The starting design is a 79-residue minibinder that sets its first helix and fourth strand against the copper chaperone PCu(A)C from unclassified Ignavibacteria.

Target sequence: MFYFLSILFFFFQTNGKISVENQWIRNAGKGMNTAFFAEVKNNSSKTDTLYKVASPLARLVQVHETFEENGMMGMREAGKLEIKHDETLQLKPRSFHVMLIGLKKDLKEGQIGEVTLFFKHAGAIKVKAKVKNMIR

Starting binder: MRRRRRRDRERQIEAVETVAILILDIDADSISIDYDFNDDGSVDADVRDLDDPRRRYRLTVTPLDPNVGIFLARIRRVR

This is the structural model for those sequences.
Amino acid sequence: MFYFLSILFFFFQTNGKISVENQWIRNAGKGMNTAFFAEVKNNSSKTDTLYKVASPLARLVQVHETFEENGMMGMREAGKLEIKHDETLQLKPRSFHVMLIGLKKDLKEGQIGEVTLFFKHAGAIKVKAKVKNMIR
Amino acid sequence: MRRRRRRDRERQIEAVETVAILILDIDADSISIDYDFNDDGSVDADVRDLDDPRRRYRLTVTPLDPNVGIFLARIRRVR
Repeated sequence: MFYFLSILFFFFQTNGKISVENQWIRNAGKGMNTAFFAEVKNNSSKTDTLYKVASPLARLVQVHETFEENGMMGMREAGKLEIKHDETLQLKPRSFHVMLIGLKKDLKEGQIGEVTLFFKHAGAIKVKAKVKNMIR
Repeated sequence: MRRRRRRDRERQIEAVETVAILILDIDADSISIDYDFNDDGSVDADVRDLDDPRRRYRLTVTPLDPNVGIFLARIRRVR
């Protein structure tokens, strides 16, 4: 009797310790700035650290935070971001995000962009993200 | 210099667009902006969302380091 194992291959953007979900890139034109957003879960038993980001899409790629001081809003480079075990780091508008500075080409809705996230313990995770007109 | 002022205006426009897209969350294809360029390196702008006319903002934006996307913005929603 043959048990036919129907193998459903699902592509996960994970390395077993870190999961990246709901990732996307805001559409923008060549030379403009935009951002990559995601939910980053630490599935390991140790605190991990997001310490570097990279992408071929832009001249400069940095983790930024949105801040508010004295009725002003701004963006600045964030330091390294710790993610405790079972914690989900939210990379979202008005919070932390991966800034893509000086886009090398237009990013149009439906296109796929690539971003690499570097963790102290989990190592490098390369992710693909759809370009979206956010917010509708 | 005229060349310098043109470059400063391009940086001011870029900063306002970044605020509109990433902070105000307005669709890049639906942004309408009226600019008032200031001599001190800041820009005042009237920003509207063409898909929702109730979303109108008055911005004052100062690009601090346009090469790395750093700026300060004062944002006031207009009724």

On the binder's helix, Ile21 and Leu22 lie against target Arg26 and its neighbours, and Asp25 in the following loop forms a salt bridge with that arginine. Binder strand residues 71 to 75 run alongside target Met72 to Met75. All structures and effects on binding here are computational judgments, with nothing measured.

The first mutant combines E14R and D27S. Helix residue Glu14 hydrogen-bonds to target Asn33, while loop residue Asp27 only grazes target Arg26, Asn27 and Asn133. With both mutations, the complex is predicted to be far more stable, and this becomes the incumbent. Arg14 merely brushes target Gly31, and Ser27 hydrogen-bonds to target Asn133. That bond or the removal of negative charge may help, but the mutations' shares cannot be separated.

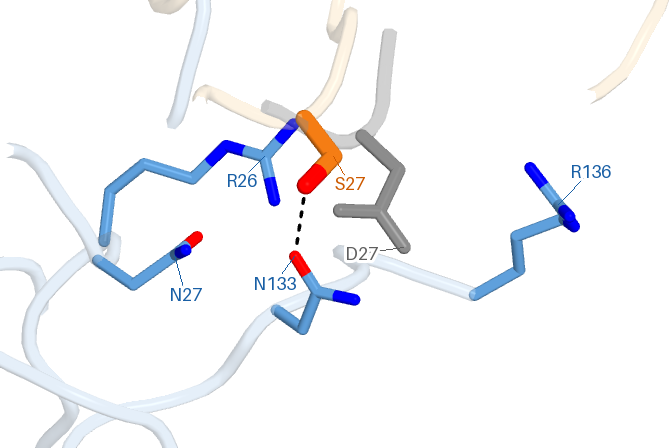
D27S, with the old side chain gray, the new one orange, and target Arg26, Asn27, Asn133 and Arg136 blue. Here and below, any dashes link polar atoms that lie close in one sampled model; a bond that most other predictions lack is treated as absent in the text.

Next come I21Q and L72M. Helix residue Ile21 rests on target Arg26 and Met32, and strand residue Leu72 on target Phe67. Carrying these, the binder is expected to be far weaker than the incumbent. Gln21 has a backbone hydrogen bond to target Arg26 but loses the packing, whereas the new methionine touches target Phe67 and Met72. Lost nonpolar contact at position 21 is the likelier cause.

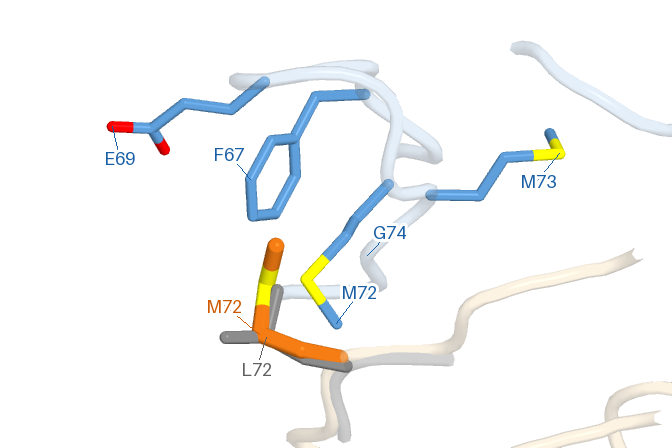
L72M beside target Phe67, Glu69 and Met72.

L22F is paired with N67I. Leu22 nestles among target Arg26, Thr34, Ala35, Met75 and Met99, and loop residue Asn67 has a backbone hydrogen bond to target Arg59. Modeling suggests a large loss of affinity. The mutant cannot be placed reliably, so its contacts are unknown. A rigid aromatic ring may fit poorly where leucine sits.

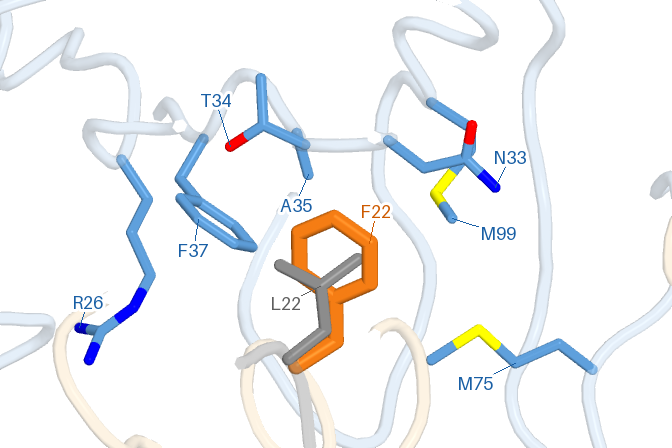
L22F among target Arg26, Thr34, Ala35, Met75 and Met99.

L22D and A73Y change the same leucine and the strand alanine, whose backbone pairs with that of target Met73. Given these mutations, the model expects greatly diminished binding. No dependable arrangement emerges. Burying a carboxylate among methionines is probably costly, and tyrosine may also disturb the strand.

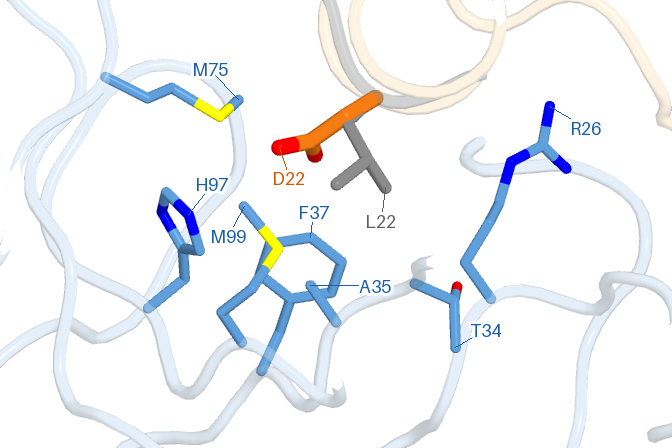
L22D laid onto the earlier design's pose, near target Arg26, Ala35, Phe37 and Met99.

Another mutant carries E17D and F71I. Helix residue Glu17 leans on target Met32, while Phe71 covers target Gly74 and Met75 and pairs with the latter's backbone. The complex is predicted to be less stable. Asp17 still touches target Met32, and Ile71 keeps the backbone bond without the packing. Losing the flat ring over the glycine plausibly outweighs contacts gained elsewhere, such as binder Asp29 bonding to target Asn133.

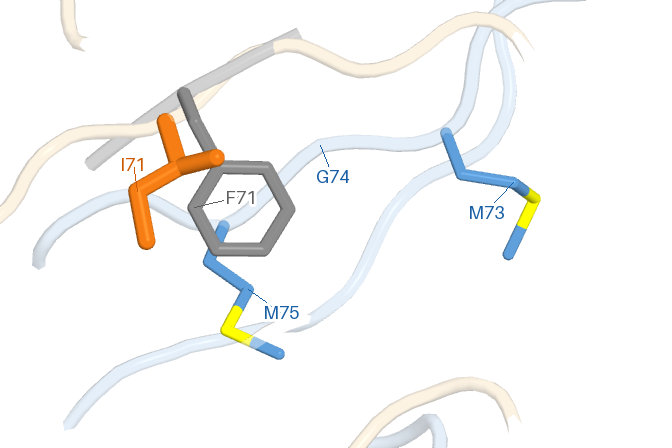
F71I beside target Met73, Gly74 and Met75.

G69A comes with L72R. Loop residue Gly69 skims target Asn33, Met75, Met99 and Ile101, and Leu72 contacts target Phe67. Carrying the pair, the binder is predicted to be about as strong as the incumbent, which stays. Ala69 settles against target Met99 and Ile101, while Arg72 trades target Phe67 for Met72. The effects may cancel, or both may be small.

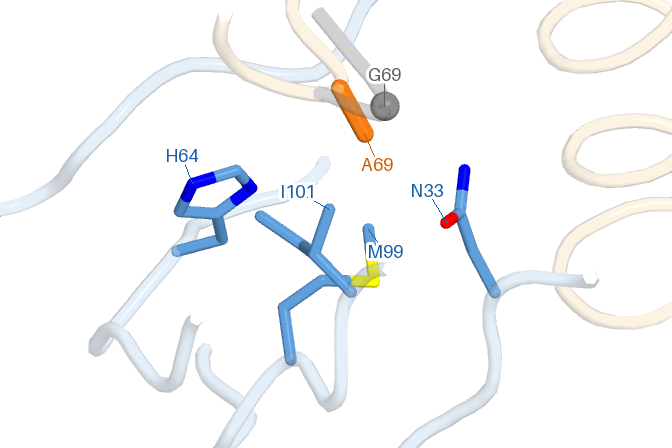
G69A near target Asn33, His64, Met99 and Ile101.

L22R and G69L alter the leucine seated against target Ala35 and Met99 and the glycine that just reaches the same methionine. Modeling suggests that affinity falls steeply. The binding geometry is too uncertain to read. Arginine would put positive charge beside target Arg26 in a largely nonpolar site, and Leu69 might add crowding.

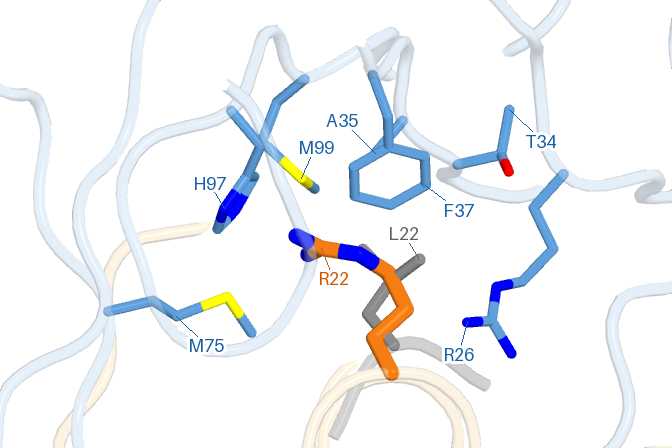
L22R among target Arg26, Ala35, Met75 and Met99.

S27D restores the original aspartate, alongside I70A. Ser27 hydrogen-bonds to target Asn133, and loop residue Ile70 lies loosely by target His64, Met75, Arg76 and Glu77. Given both, the model expects essentially unaltered binding, and neither is kept. Asp27 bonds to target Asn27, Ala70 packs against target Arg76, and binder Ala28 meets target Ala28. These contacts may offset the bond given up.

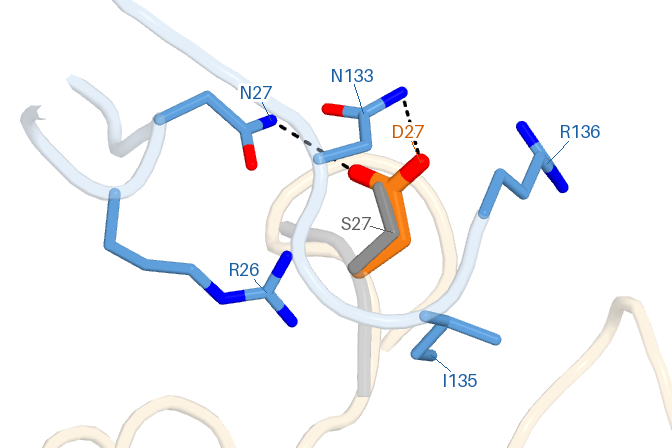
S27D near target Arg26, Asn27 and Asn133.

E17A and A73T replace the glutamate resting on target Met32 and the alanine paired with target Met73. If the binder acquires them, the computed complex is less stable. Ala17 hardly reaches its methionine, while Thr73 keeps the backbone bond and adds packing on target Met73. The shortened side chain at 17 may be responsible, or threonine may carry a cost the contacts do not show.

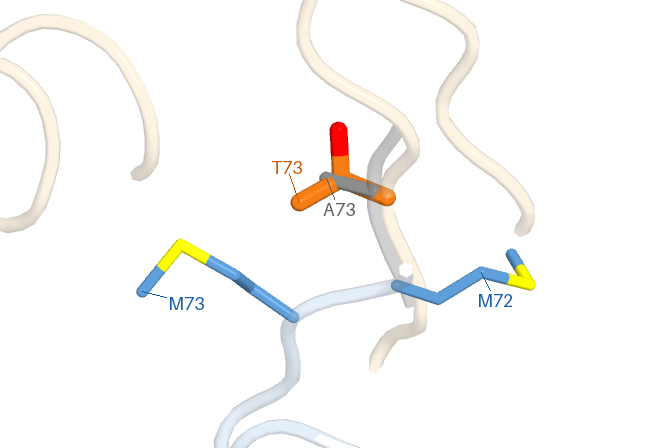
A73T beside target Met72 and Met73.

L22R now appears with A73L, changing both the helix contact around target Thr34 and Ala35 and the strand residue bonded to target Met73. This binder is expected to be much weaker than the incumbent. Its position on the target is unresolved. Charge in the leucine's site is again a plausible cause, though Leu73 may contribute.

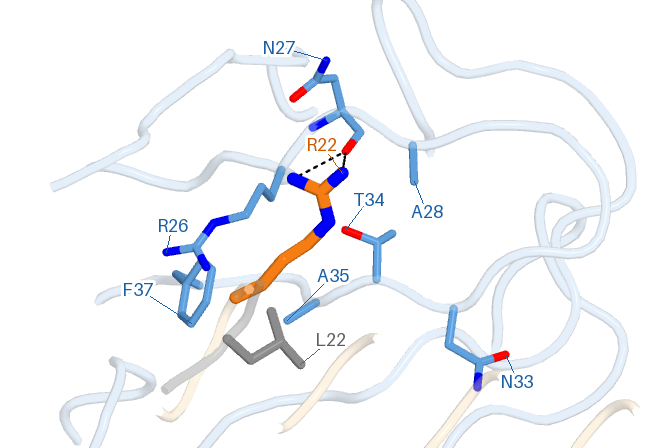
L22R near target Arg26, Thr34, Ala35 and Phe37.

L22S and A73M revisit the leucine next to target Met75 and Met99 and the alanine opposite target Met73. Modeling suggests a severe drop in affinity. No trustworthy complex results. Serine is small and polar, so it would probably leave the leucine's space unfilled; the effect of the new methionine is unknown.

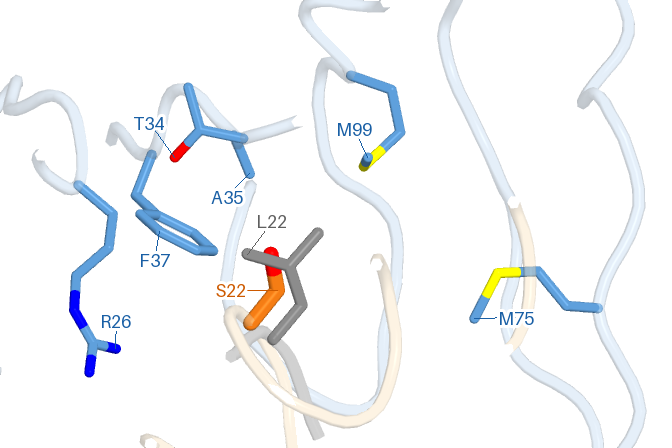
L22S among target Thr34, Ala35, Met75 and Met99.

I23Y is combined with A73V. Helix residue Ile23 touches target Met73 and Met75 and has a backbone hydrogen bond to target Arg94, while Ala73 pairs with target Met73. Here the model expects diminished binding. Both backbone bonds persist, and Tyr23 adds packing on target Thr66 and Arg94 and a hydrogen bond to target Glu68. However, it leaves target Met75, and binder Asn67 loses its bond to target Arg59. The more polar contacts may not repay those losses, or valine may suit the strand poorly.

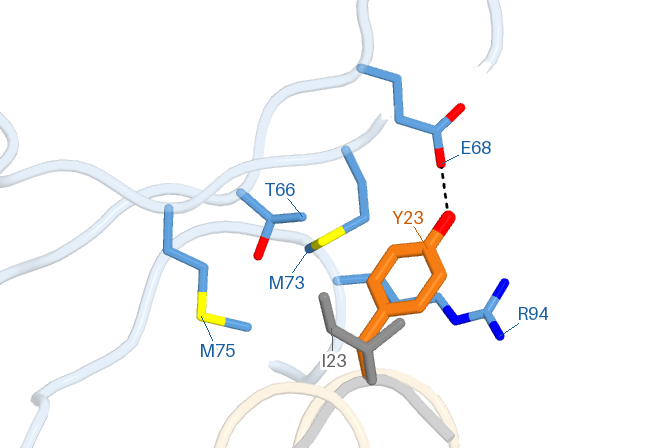
I23Y near target Thr66, Glu68, Met73, Met75 and Arg94.

D25G and S27D share the loop after the helix. Asp25 makes a salt bridge and a backbone bond with target Arg26 and touches target Ile135; Ser27 bonds to target Asn133. With these mutations, the complex is predicted to be less stable. Gly25 retains only the backbone bond, while Asp27 bonds to target Asn27 and Asn133. The missing salt bridge and glycine's added flexibility are reasonable suspects.

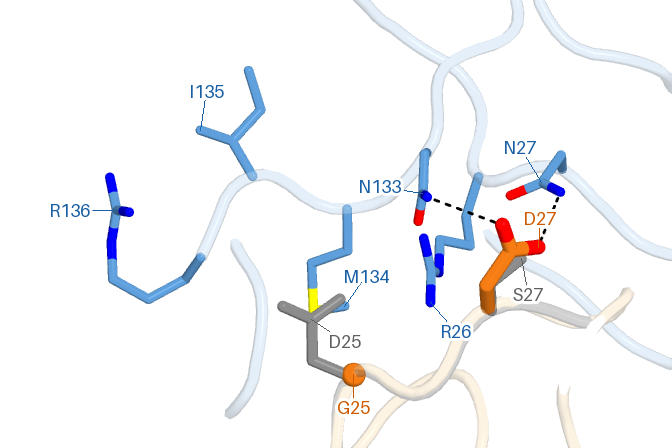
D25G and S27D beside target Arg26, Asn27, Asn133 and Ile135.

L22N and F71E replace residues that both contact target Met75, one from the helix and one from the strand. Carrying them, the binder is predicted to be far weaker than the incumbent. The model finds no convincing placement. An amide and a carboxylate probably make poor substitutes for hydrocarbon against this methionine-rich surface.

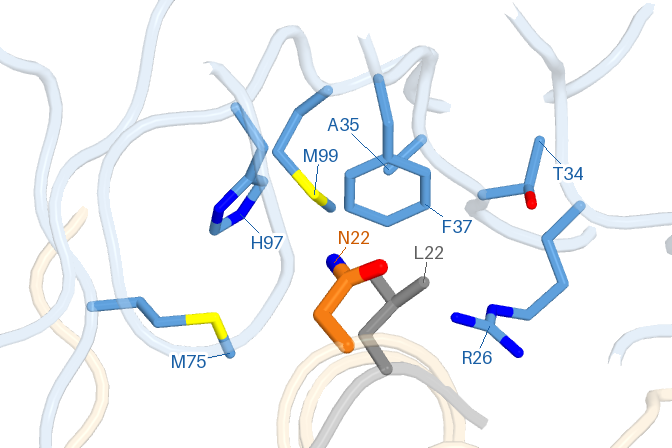
L22N among target Arg26, Ala35, Met75 and Met99.

T18L accompanies F71Q. Helix residue Thr18 hydrogen-bonds to target Asn33, and Phe71 lies across target Gly74 and Met75. Modeling suggests that much of the affinity is lost. New contacts cannot be assigned with confidence. Leucine lacks threonine's hydroxyl and glutamine lacks the aromatic ring, so either could matter.

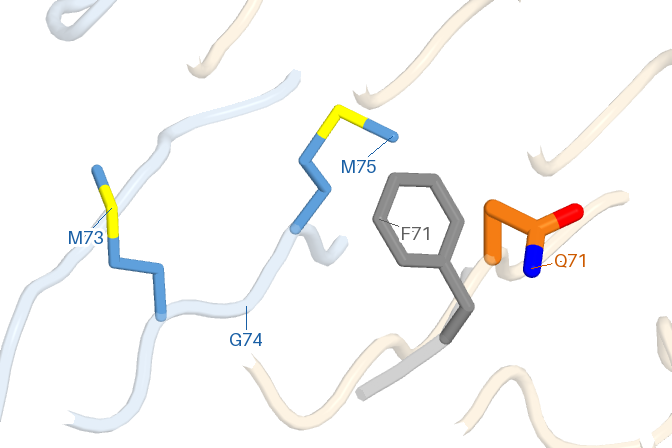
F71Q beside target Met73, Gly74 and Met75.

V68N and I70A fall in the loop before the binder's fourth strand. Val68 packs against target Leu60 and Ile101, while Ile70 makes only glancing contact around target Arg76. Given this pair, the model expects improved binding, and the mutant becomes the incumbent. Ala70 now packs against target Arg76, and Asn68 sits lightly near target Leu60, Gln62, His64, Glu77 and Ile101. Elsewhere, binder Ile21 shifts its packing from target Arg26 to Thr34, and binder Thr18 loses its bond to target Asn33. A less hydrophobic loop may suit this partly polar patch, but the contacts do not clearly explain the gain.

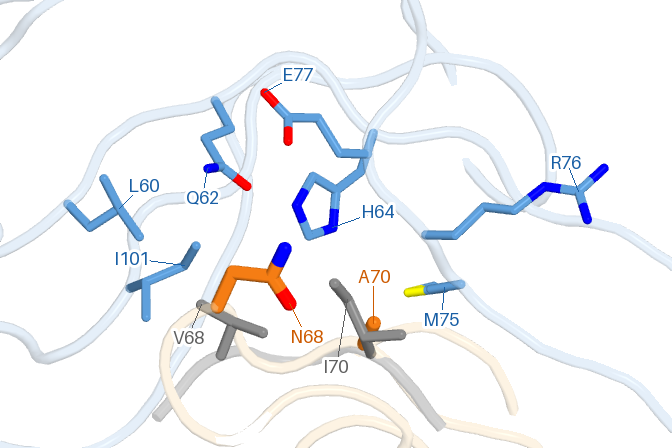
V68N and I70A near target Leu60, Gln62, His64, Arg76 and Ile101.

N67D and L72K are made on this new incumbent. Asn67 has its backbone bond to target Arg59, and Leu72 touches target Phe67 and Met72. With both changes, the complex is predicted to be about as stable as before, so the incumbent stays. Asp67 preserves the bond, and Lys72 keeps contact with target Met72 alone. A backbone bond can survive a side-chain swap, and lysine's hydrocarbon stem may partly stand in for leucine.

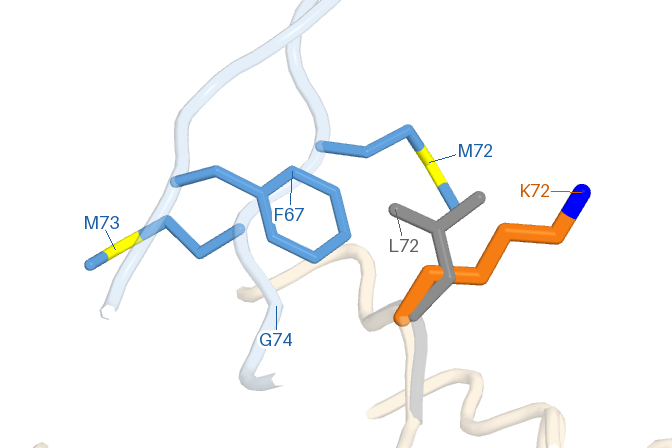
L72K beside target Phe67, Met72, Met73 and Gly74.

The best design overall carries E14R, D27S, V68N and I70A. It is predicted to bind far better than the start, with a confidently modelled interface.

Final binder: MRRRRRRDRERQIRAVETVAILILDISADSISIDYDFNDDGSVDADVRDLDDPRRRYRLTVTPLDPNNGAFLARIRRVR

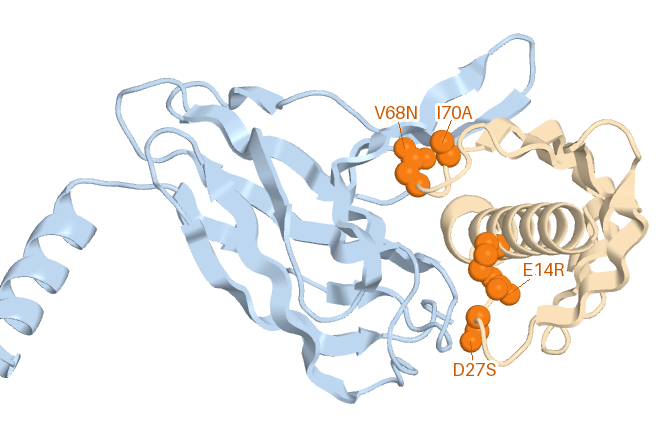
The final complex, with the target pale blue, the binder pale orange, and side chains that differ from the start as orange spheres.

The predictions favor a binder that covers this target's methionines with nonpolar side chains while pairing a strand with its backbone. On the helix, that means leucine at binder position 22, flanked by isoleucines at 21 and 23, with a side chain at 17 long enough to reach target Met32. Every mutant replacing Leu22 fares far worse in the model, whether the substitute is aromatic, polar or charged, although each also carries a second mutation. In the adjoining loop, the favored design keeps Asp25 for its salt bridge to target Arg26.

On the binder's strand, the predictions favor an aromatic ring at 71 over target Gly74 and Met75, and a small alanine at 73. Larger residues at 73 appear only in losing pairs and seem best avoided. Binder positions 67 and 72 look more tolerant, even of charge. The predicted gains come from around this core, as pairs: Arg14 with Ser27, and polar Asn68 with small Ala70. Extra contacts alone are a poor guide, since several mutants add them and still lose predicted affinity.